User: The target is the HSR domain of human Sp110 nuclear body protein: MFTMTRAMEEALFQHFMHQKLGIAYAIHKPFPFFEGLLDNSIITKRMYMESLEACRNLIPVSRVVHNILTQLERTFNLSLLVTLFSQINLREYPNLVTIYRSFKRVGA
The starting nanobody is: QLQLVESGGGLVQAGGSLRLSCTASGSATEMGWFRQGPGKEREFVAVIFVRLGFTYYVDSVKGRFTISRDNAKNTLYLQMNSLKSEDTAVYYCAAAVRRRGGPEYWGKGTRVTVSS

Predicted starting complex, target first:
Amino acid sequence: MFTMTRAMEEALFQHFMHQKLGIAYAIHKPFPFFEGLLDNSIITKRMYMESLEACRNLIPVSRVVHNILTQLERTFNLSLLVTLFSQINLREYPNLVTIYRSFKRVGA
Amino acid sequence: QLQLVESGGGLVQAGGSLRLSCTASGSATEMGWFRQGPGKEREFVAVIFVRLGFTYYVDSVKGRFTISRDNAKNTLYLQMNSLKSEDTAVYYCAAAVRRRGGPEYWGKGTRVTVSS
């Protein structure tokens, strides 16, 4: 039984809540962050369109990202983390790499 | 249907090291190790989330055991250092294809005996 897997998911969620602001500041440009969330069904098309509209209205990208991450707390799962720490996101958002490494230490 | 084959078990003196291997015939989302000591229930040892490389260990092995995976060989490893007599058990490789409930596939096990 993977009972420890549920404990790990809870620990990852708590770490996600602590790291939300840092994640938001690491996402310095909209593309491809929002598209990755949409394409992996992490956010709805409505959430995607609203986020892009906010960016077009010159709301800082980090603030738009923080808002979307806050909405995603209710539906937090490992698919969110897989999408967030995808190879393309780690390449396009270098400041995310340190945060990803902190997640790897959560279960150690 | 996923096949899991363990190897690397044996007799080792306390304080020694041993590396277990598990070759998988296909893809899994999670892979891990369980063990069953004499007269004991099967217990969780370690798990790796294959895509993210996140690992988790039972407290009794933290700092001594390291789980890892070679994606090209589809092979899971358990490096066991600073072995204690309490680590004597049959070690089972386990895998899940879906993230629900727990391990869906099990190997036949490999015996590890730690002598004083």
How does it sit?

Model: Binder F49, L52, F54 and Y56 cover a largely hydrophobic, helical surface including target M8, L12, L78, L81 and V82. Binder E30, F34, F44 and V47 meet the target's N-terminal loop at F2 and M4. All structures and outcomes here are computed by comparing predicted interfaces, not measured.

User: Binder F49 touches target T5, M8 and L78, while binder E104 has no stable contact. After F49L and E104Q, does binding go down?

Model: No, predicted binding goes up, and this variant becomes the template for further replacements. Leucine keeps target M8 and L78, while binder F44 and A96 gain target F2. The smaller side chain may let its neighbours settle, but neither replacement is tested alone.

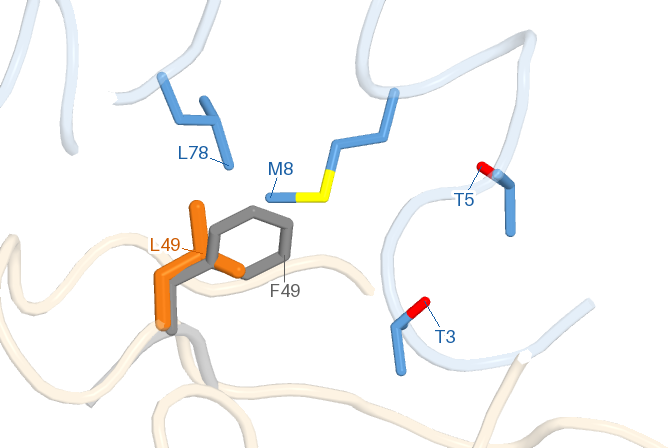
Binder F49L is shown with the old side chain gray, the new orange, and target T5, M8 and L78 blue. Dashes in these pictures mark polar contacts in a single prediction; some don't hold up in repeat predictions, and the text doesn't count them.

User: Binder R51 touches target V82, Y56 target M8 and G107, and P103 target F2. How is binding affected by R51T, Y56M and P103W?

Model: Probably negatively, in the prediction, so the template stays. The new residues keep those partners and methionine adds target M4 and A7, but binder E30, F44 and V47 lose target F2. That loosening may outweigh the gains.

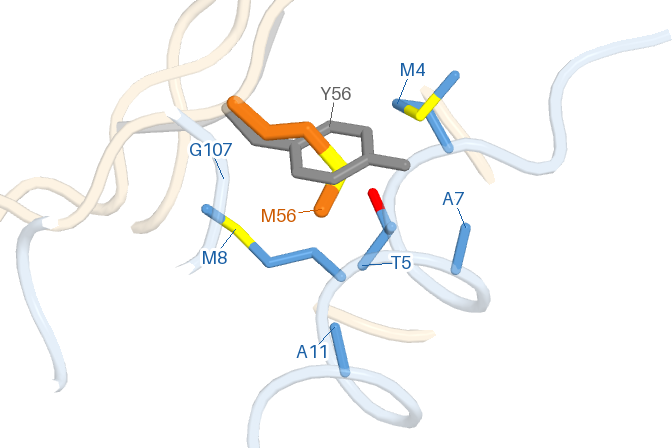
Binder Y56M is shown beside target M4, A7, M8 and G107.

User: Binder E30 rests on target F2, V50 has no lasting contact, and G102 grazes target M1 and F2. Do E30S, V50I and G102D improve on the template?

Model: Yes, predicted binding improves greatly, and all three are carried forward. Serine and aspartate only brush the target's N-terminal loop, but the pose shifts: binder F34 and V47 gain target M4, and binder R42 gains target F2. A smaller residue at binder position 30 may permit this reseating.

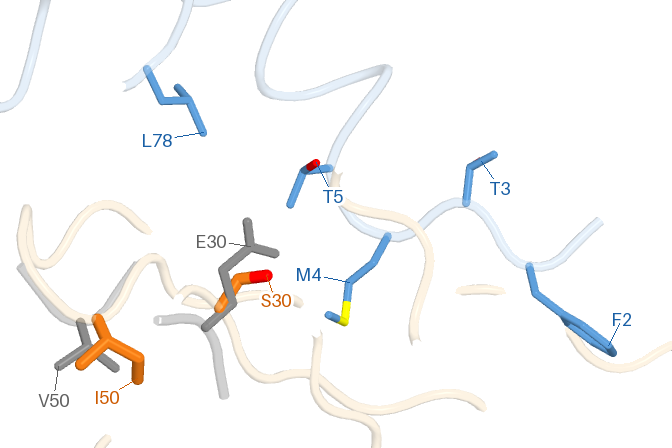
Binder E30S and V50I are shown with target F2, M4, T5 and L78.

User: Binder L52 lies against target L81 and V82, with a backbone hydrogen bond to target Y100, and binder G53 grazes target K104. What happens to affinity with L52K and G53Q?

Model: Predicted affinity falls sharply, and no reliable pose emerges. Burying lysine's charge could be costly, as could losing glycine's backbone freedom.

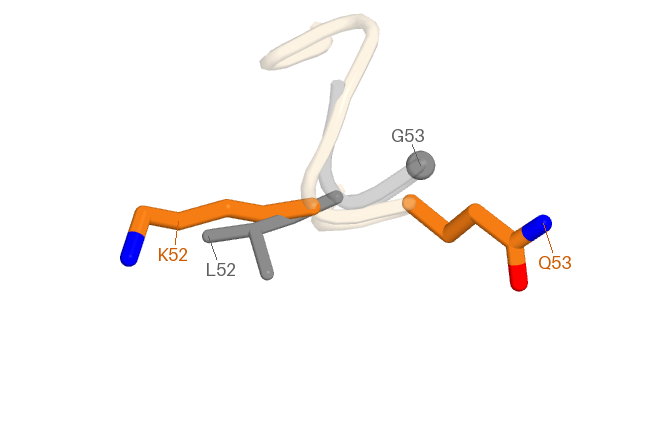
L52K and G53Q are shown with the old binder laid onto the new pose.

User: Binder L49 contacts target M8 and L78, and binder R51 now just brushes target V82. Classify the effect of L49F and R51P on binding.

Model: Increased, as modelled, making this the template. Phenylalanine adds target V82, which proline only grazes. The ring may fill the shifted interface better, or proline may stiffen the loop. Since an earlier variant improves with the reverse replacement, F49L, phenylalanine cannot simply take the credit.

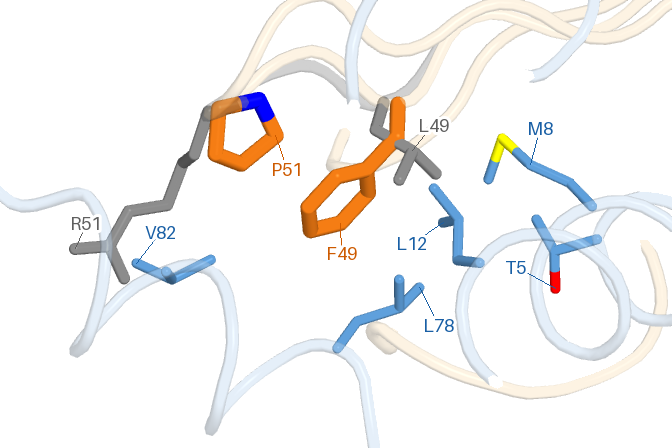
Binder L49F and R51P are shown with target M8, L78 and V82.

User: Binder S30 skims target M4 and T5, I50 has no stable partner, and R100 forms a salt bridge with target E9. How does binding shift, if at all, with S30Y, I50V and R100G?

Model: Predicted binding shifts downward. Tyrosine meets target T5, M8 and L78 and hydrogen-bonds to target E9, while glycine's backbone bonds to target T5. However, the salt bridge disappears, and binder F34 and R42 lose target F2. The bulky tyrosine may displace the target's loop.

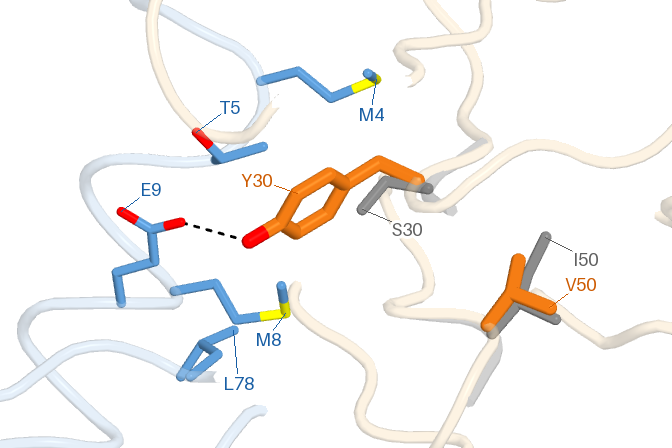
Binder S30Y and I50V are shown with target T5, M8, E9 and L78.

User: Binder F49 touches target M8, L78 and V82; L52 touches target L81, V82, F85 and Y100; G101 grazes target M4 and T5. After F49Y, L52Y and G101N, does binding go down?

Model: Yes, predicted binding drops steeply. Binder Y49 keeps its partners, and binder Y52 and N101 add hydrogen bonds, but Y52 loses target L81 and the backbone bond to target Y100. New polar contacts may compensate poorly for a snug hydrophobic fit.

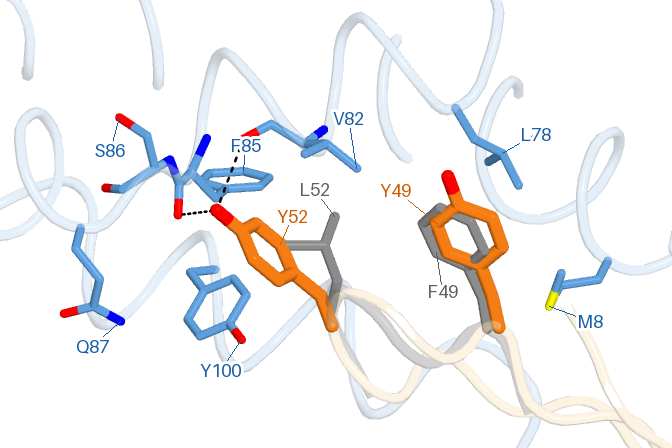
Binder L52Y and F49Y are shown with target L78, V82, F85 and Y100.

User: Binder F54 nestles among target L12, L81, Y100, F103 and K104, and binder R100 pairs with target E9. How is binding affected by F54L and R100Y?

Model: Negatively, by prediction. Leucine no longer reaches target L81 or Y100, and the new tyrosine trades the salt bridge for a backbone bond to target T5. Leucine probably underfills the pocket, though its effect is not isolated.

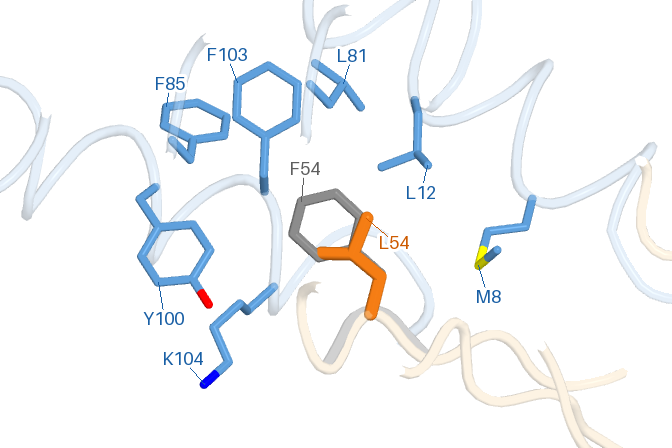
Binder F54L is shown among target L12, L81, Y100, F103 and K104.

User: Binder M31 grazes target M4, F54 fills that pocket, and R99 hydrogen-bonds to target S79 and touches target V82. Do M31P, F54D and R99L improve on the template?

Model: No, predicted binding declines severely, and the binder cannot be placed with confidence. Aspartate's charge in a hydrophobic pocket is a plausible cause, though the other replacements may contribute.

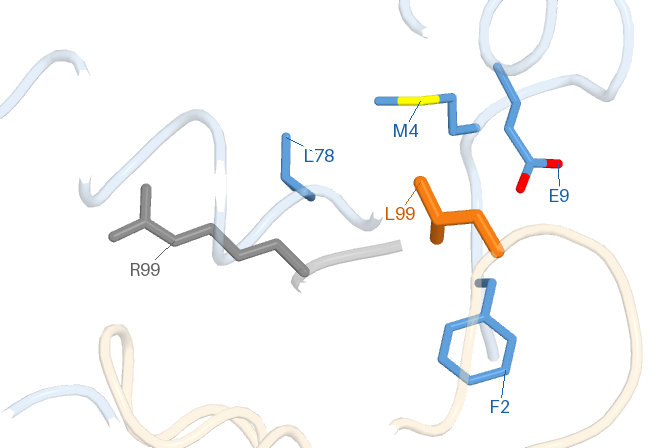
Binder R99L is shown with target F2, M4, E9 and L78, the old binder laid onto the new pose.

User: Binder P51 lightly touches target V82, and binder D102 skims target F2 and T3. What happens to affinity with P51A and D102N?

Model: Computed affinity falls. Alanine still grazes target V82, and asparagine hydrogen-bonds to target T3. Binder P103 and W106 lose target F2, binder R99 loses its bond to target S79, and binder R100 approaches target R6. Looser packing and repulsion between those arginines may both matter.

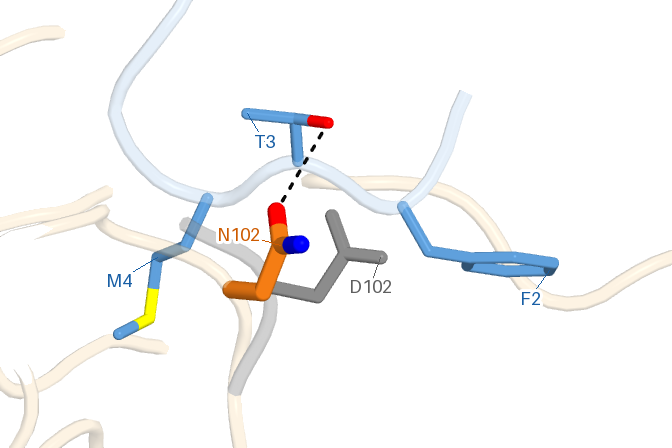
Binder D102N is shown beside target F2, T3 and M4.

User: Binder G32 grazes target M4, F49 touches target M8, L78 and V82, and Y56 covers target A7, M8, A11 and G107. Classify the effect of G32V, F49Y and Y56M.

Model: Predicted binding is greatly decreased. Valine finds no stable partner, tyrosine keeps only target L78, and methionine swaps target A11 for M4. Binder F34 also loses target F2 and M4, suggesting a poorer fit against both helices and loop.

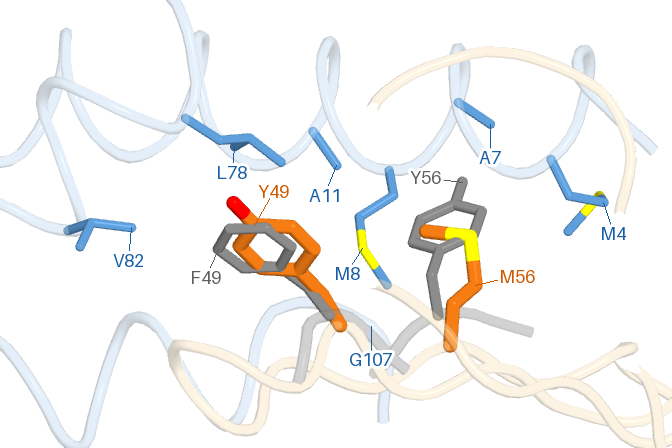
Binder Y56M and F49Y are shown with target M4, M8, A11 and L78.

User: Binder R100 pairs with target E9, and binder P103 rests on target F2 and M4. How does binding shift, if at all, with R100G and P103T?

Model: Predicted binding hardly shifts, so the template stays. Glycine's backbone bonds to target T5, and threonine keeps target M4. The salt bridge appears dispensable, perhaps offset by new backbone bonds. Binder F34 and R42 lose target F2 here too, so that loss alone cannot explain the earlier declines.

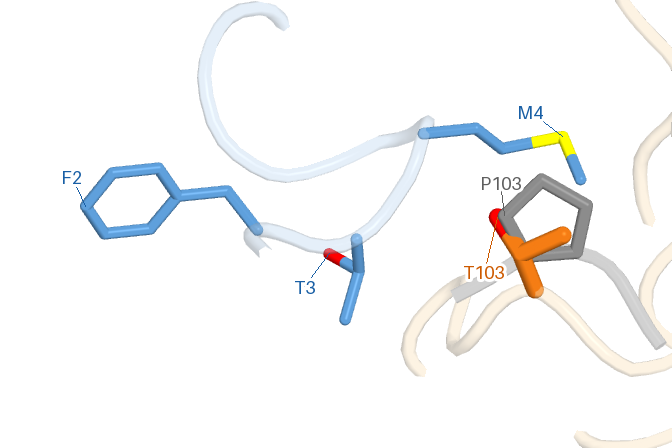
Binder P103T is shown beside target F2, T3 and M4.

User: Binder D102 skims target F2 and T3, next to binder P103 on target F2 and M4. After D102G and P103Q, does binding go down?

Model: No, modelled binding stays about level, and the template is kept. Glycine grazes target M1, glutamine has no lasting contact, and binder A94 picks up target M4. This stretch of the binder seems fairly adaptable.

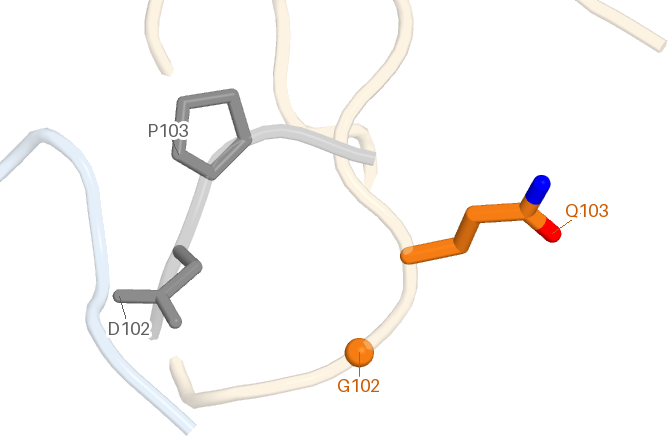
P103Q and D102G are shown with the old binder laid onto the new pose.

User: Binder M31 brushes target M4, and binder F54 occupies the pocket by target L12 and F103. How is binding affected by M31W and F54N?

Model: Very negatively, in the prediction, with no dependable pose. Small, polar asparagine probably suits the pocket poorly, although tryptophan's bulk could also interfere.

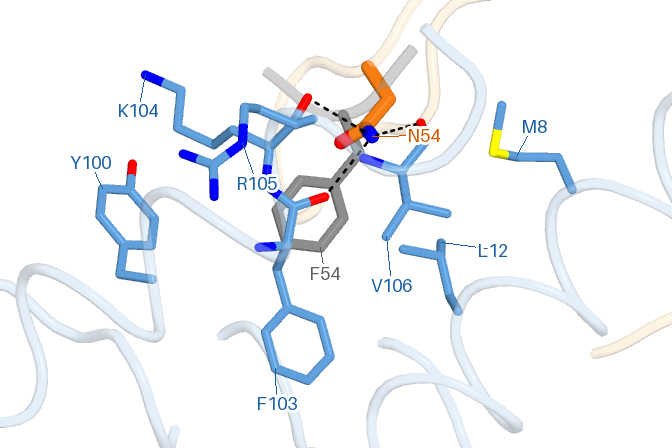
Binder F54N is shown with target L12, Y100, F103 and K104.

User: Binder F54 sits in that same pocket, with binder Y56 on target A7, M8, A11 and G107. Do F54W and Y56K improve on the template?

Model: No, predicted binding declines greatly, and the pose changes. Tryptophan hydrogen-bonds to the backbone of target F103 and K104 but misses target L81 and Y100, while lysine retains only target M8. The larger ring may not fit, and lysine lacks tyrosine's flat face.

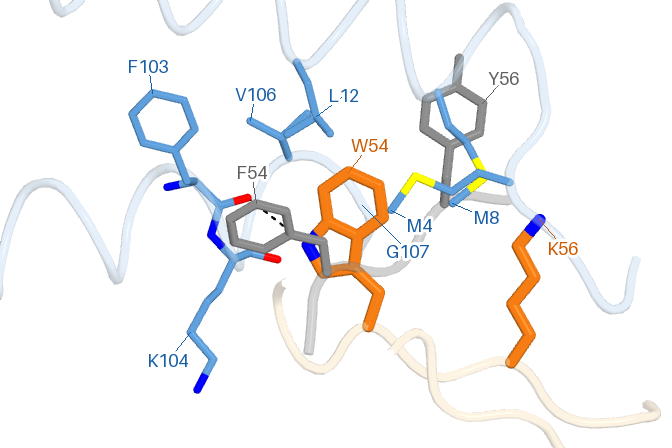
Binder F54W and Y56K are shown with target M8, L12, F103 and K104.

User: Binder Y56 covers that patch around target M8, and binder R100 pairs with target E9. What happens to affinity with Y56I and R100N?

Model: Predicted affinity falls sharply. Isoleucine keeps only target M8, and asparagine touches target T5. Since another variant tolerates losing the salt bridge, the missing tyrosine ring is the likelier cause.

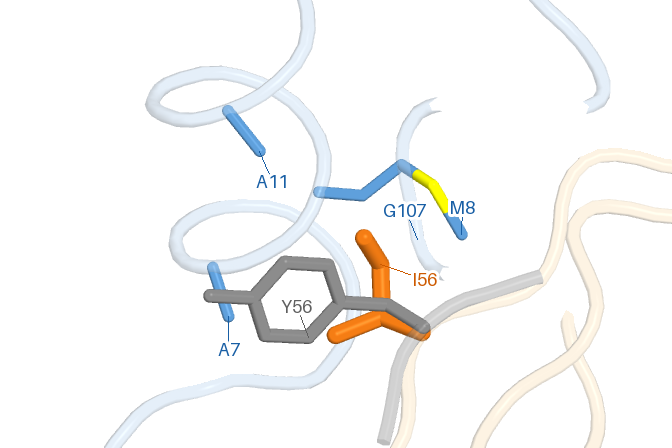
Binder Y56I is shown beside target A7, M8, A11 and G107.

User: Which design ranks best overall?

Model: The template carrying E30S, V50I, R51P, G102D and E104Q, with F49 restored, is predicted to bind far better than the start, with a confidently modelled interface. Its sequence is: QLQLVESGGGLVQAGGSLRLSCTASGSATSMGWFRQGPGKEREFVAVIFIPLGFTYYVDSVKGRFTISRDNAKNTLYLQMNSLKSEDTAVYYCAAAVRRRGDPQYWGKGTRVTVSS

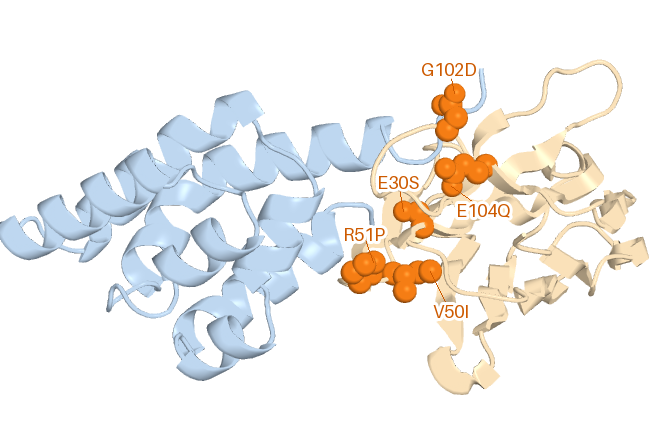
The final complex is shown with the target pale blue, the binder pale orange, and side chains differing from the start as orange spheres.

User: What does this target want from a binder?

Model: The predictions favor a closely fitted hydrophobic core: binder F54 in the pocket of target L12, L81, Y100 and F103; L52 against target L81, V82 and F85, its backbone bonded to target Y100; and Y56 across target A7, M8 and A11. Binder position 49 accepts phenylalanine or leucine, while binder F34, F44 and V47 supply nonpolar packing for target M4.

They also lean toward a small residue at binder position 30 and proline at 51, with more freedom at 100 and 103, though these preferences are inferred from combined replacements. They disfavor charged or polar residues at binder positions 52 and 54, resizing F54, tyrosine at 49, and removing the ring at 56.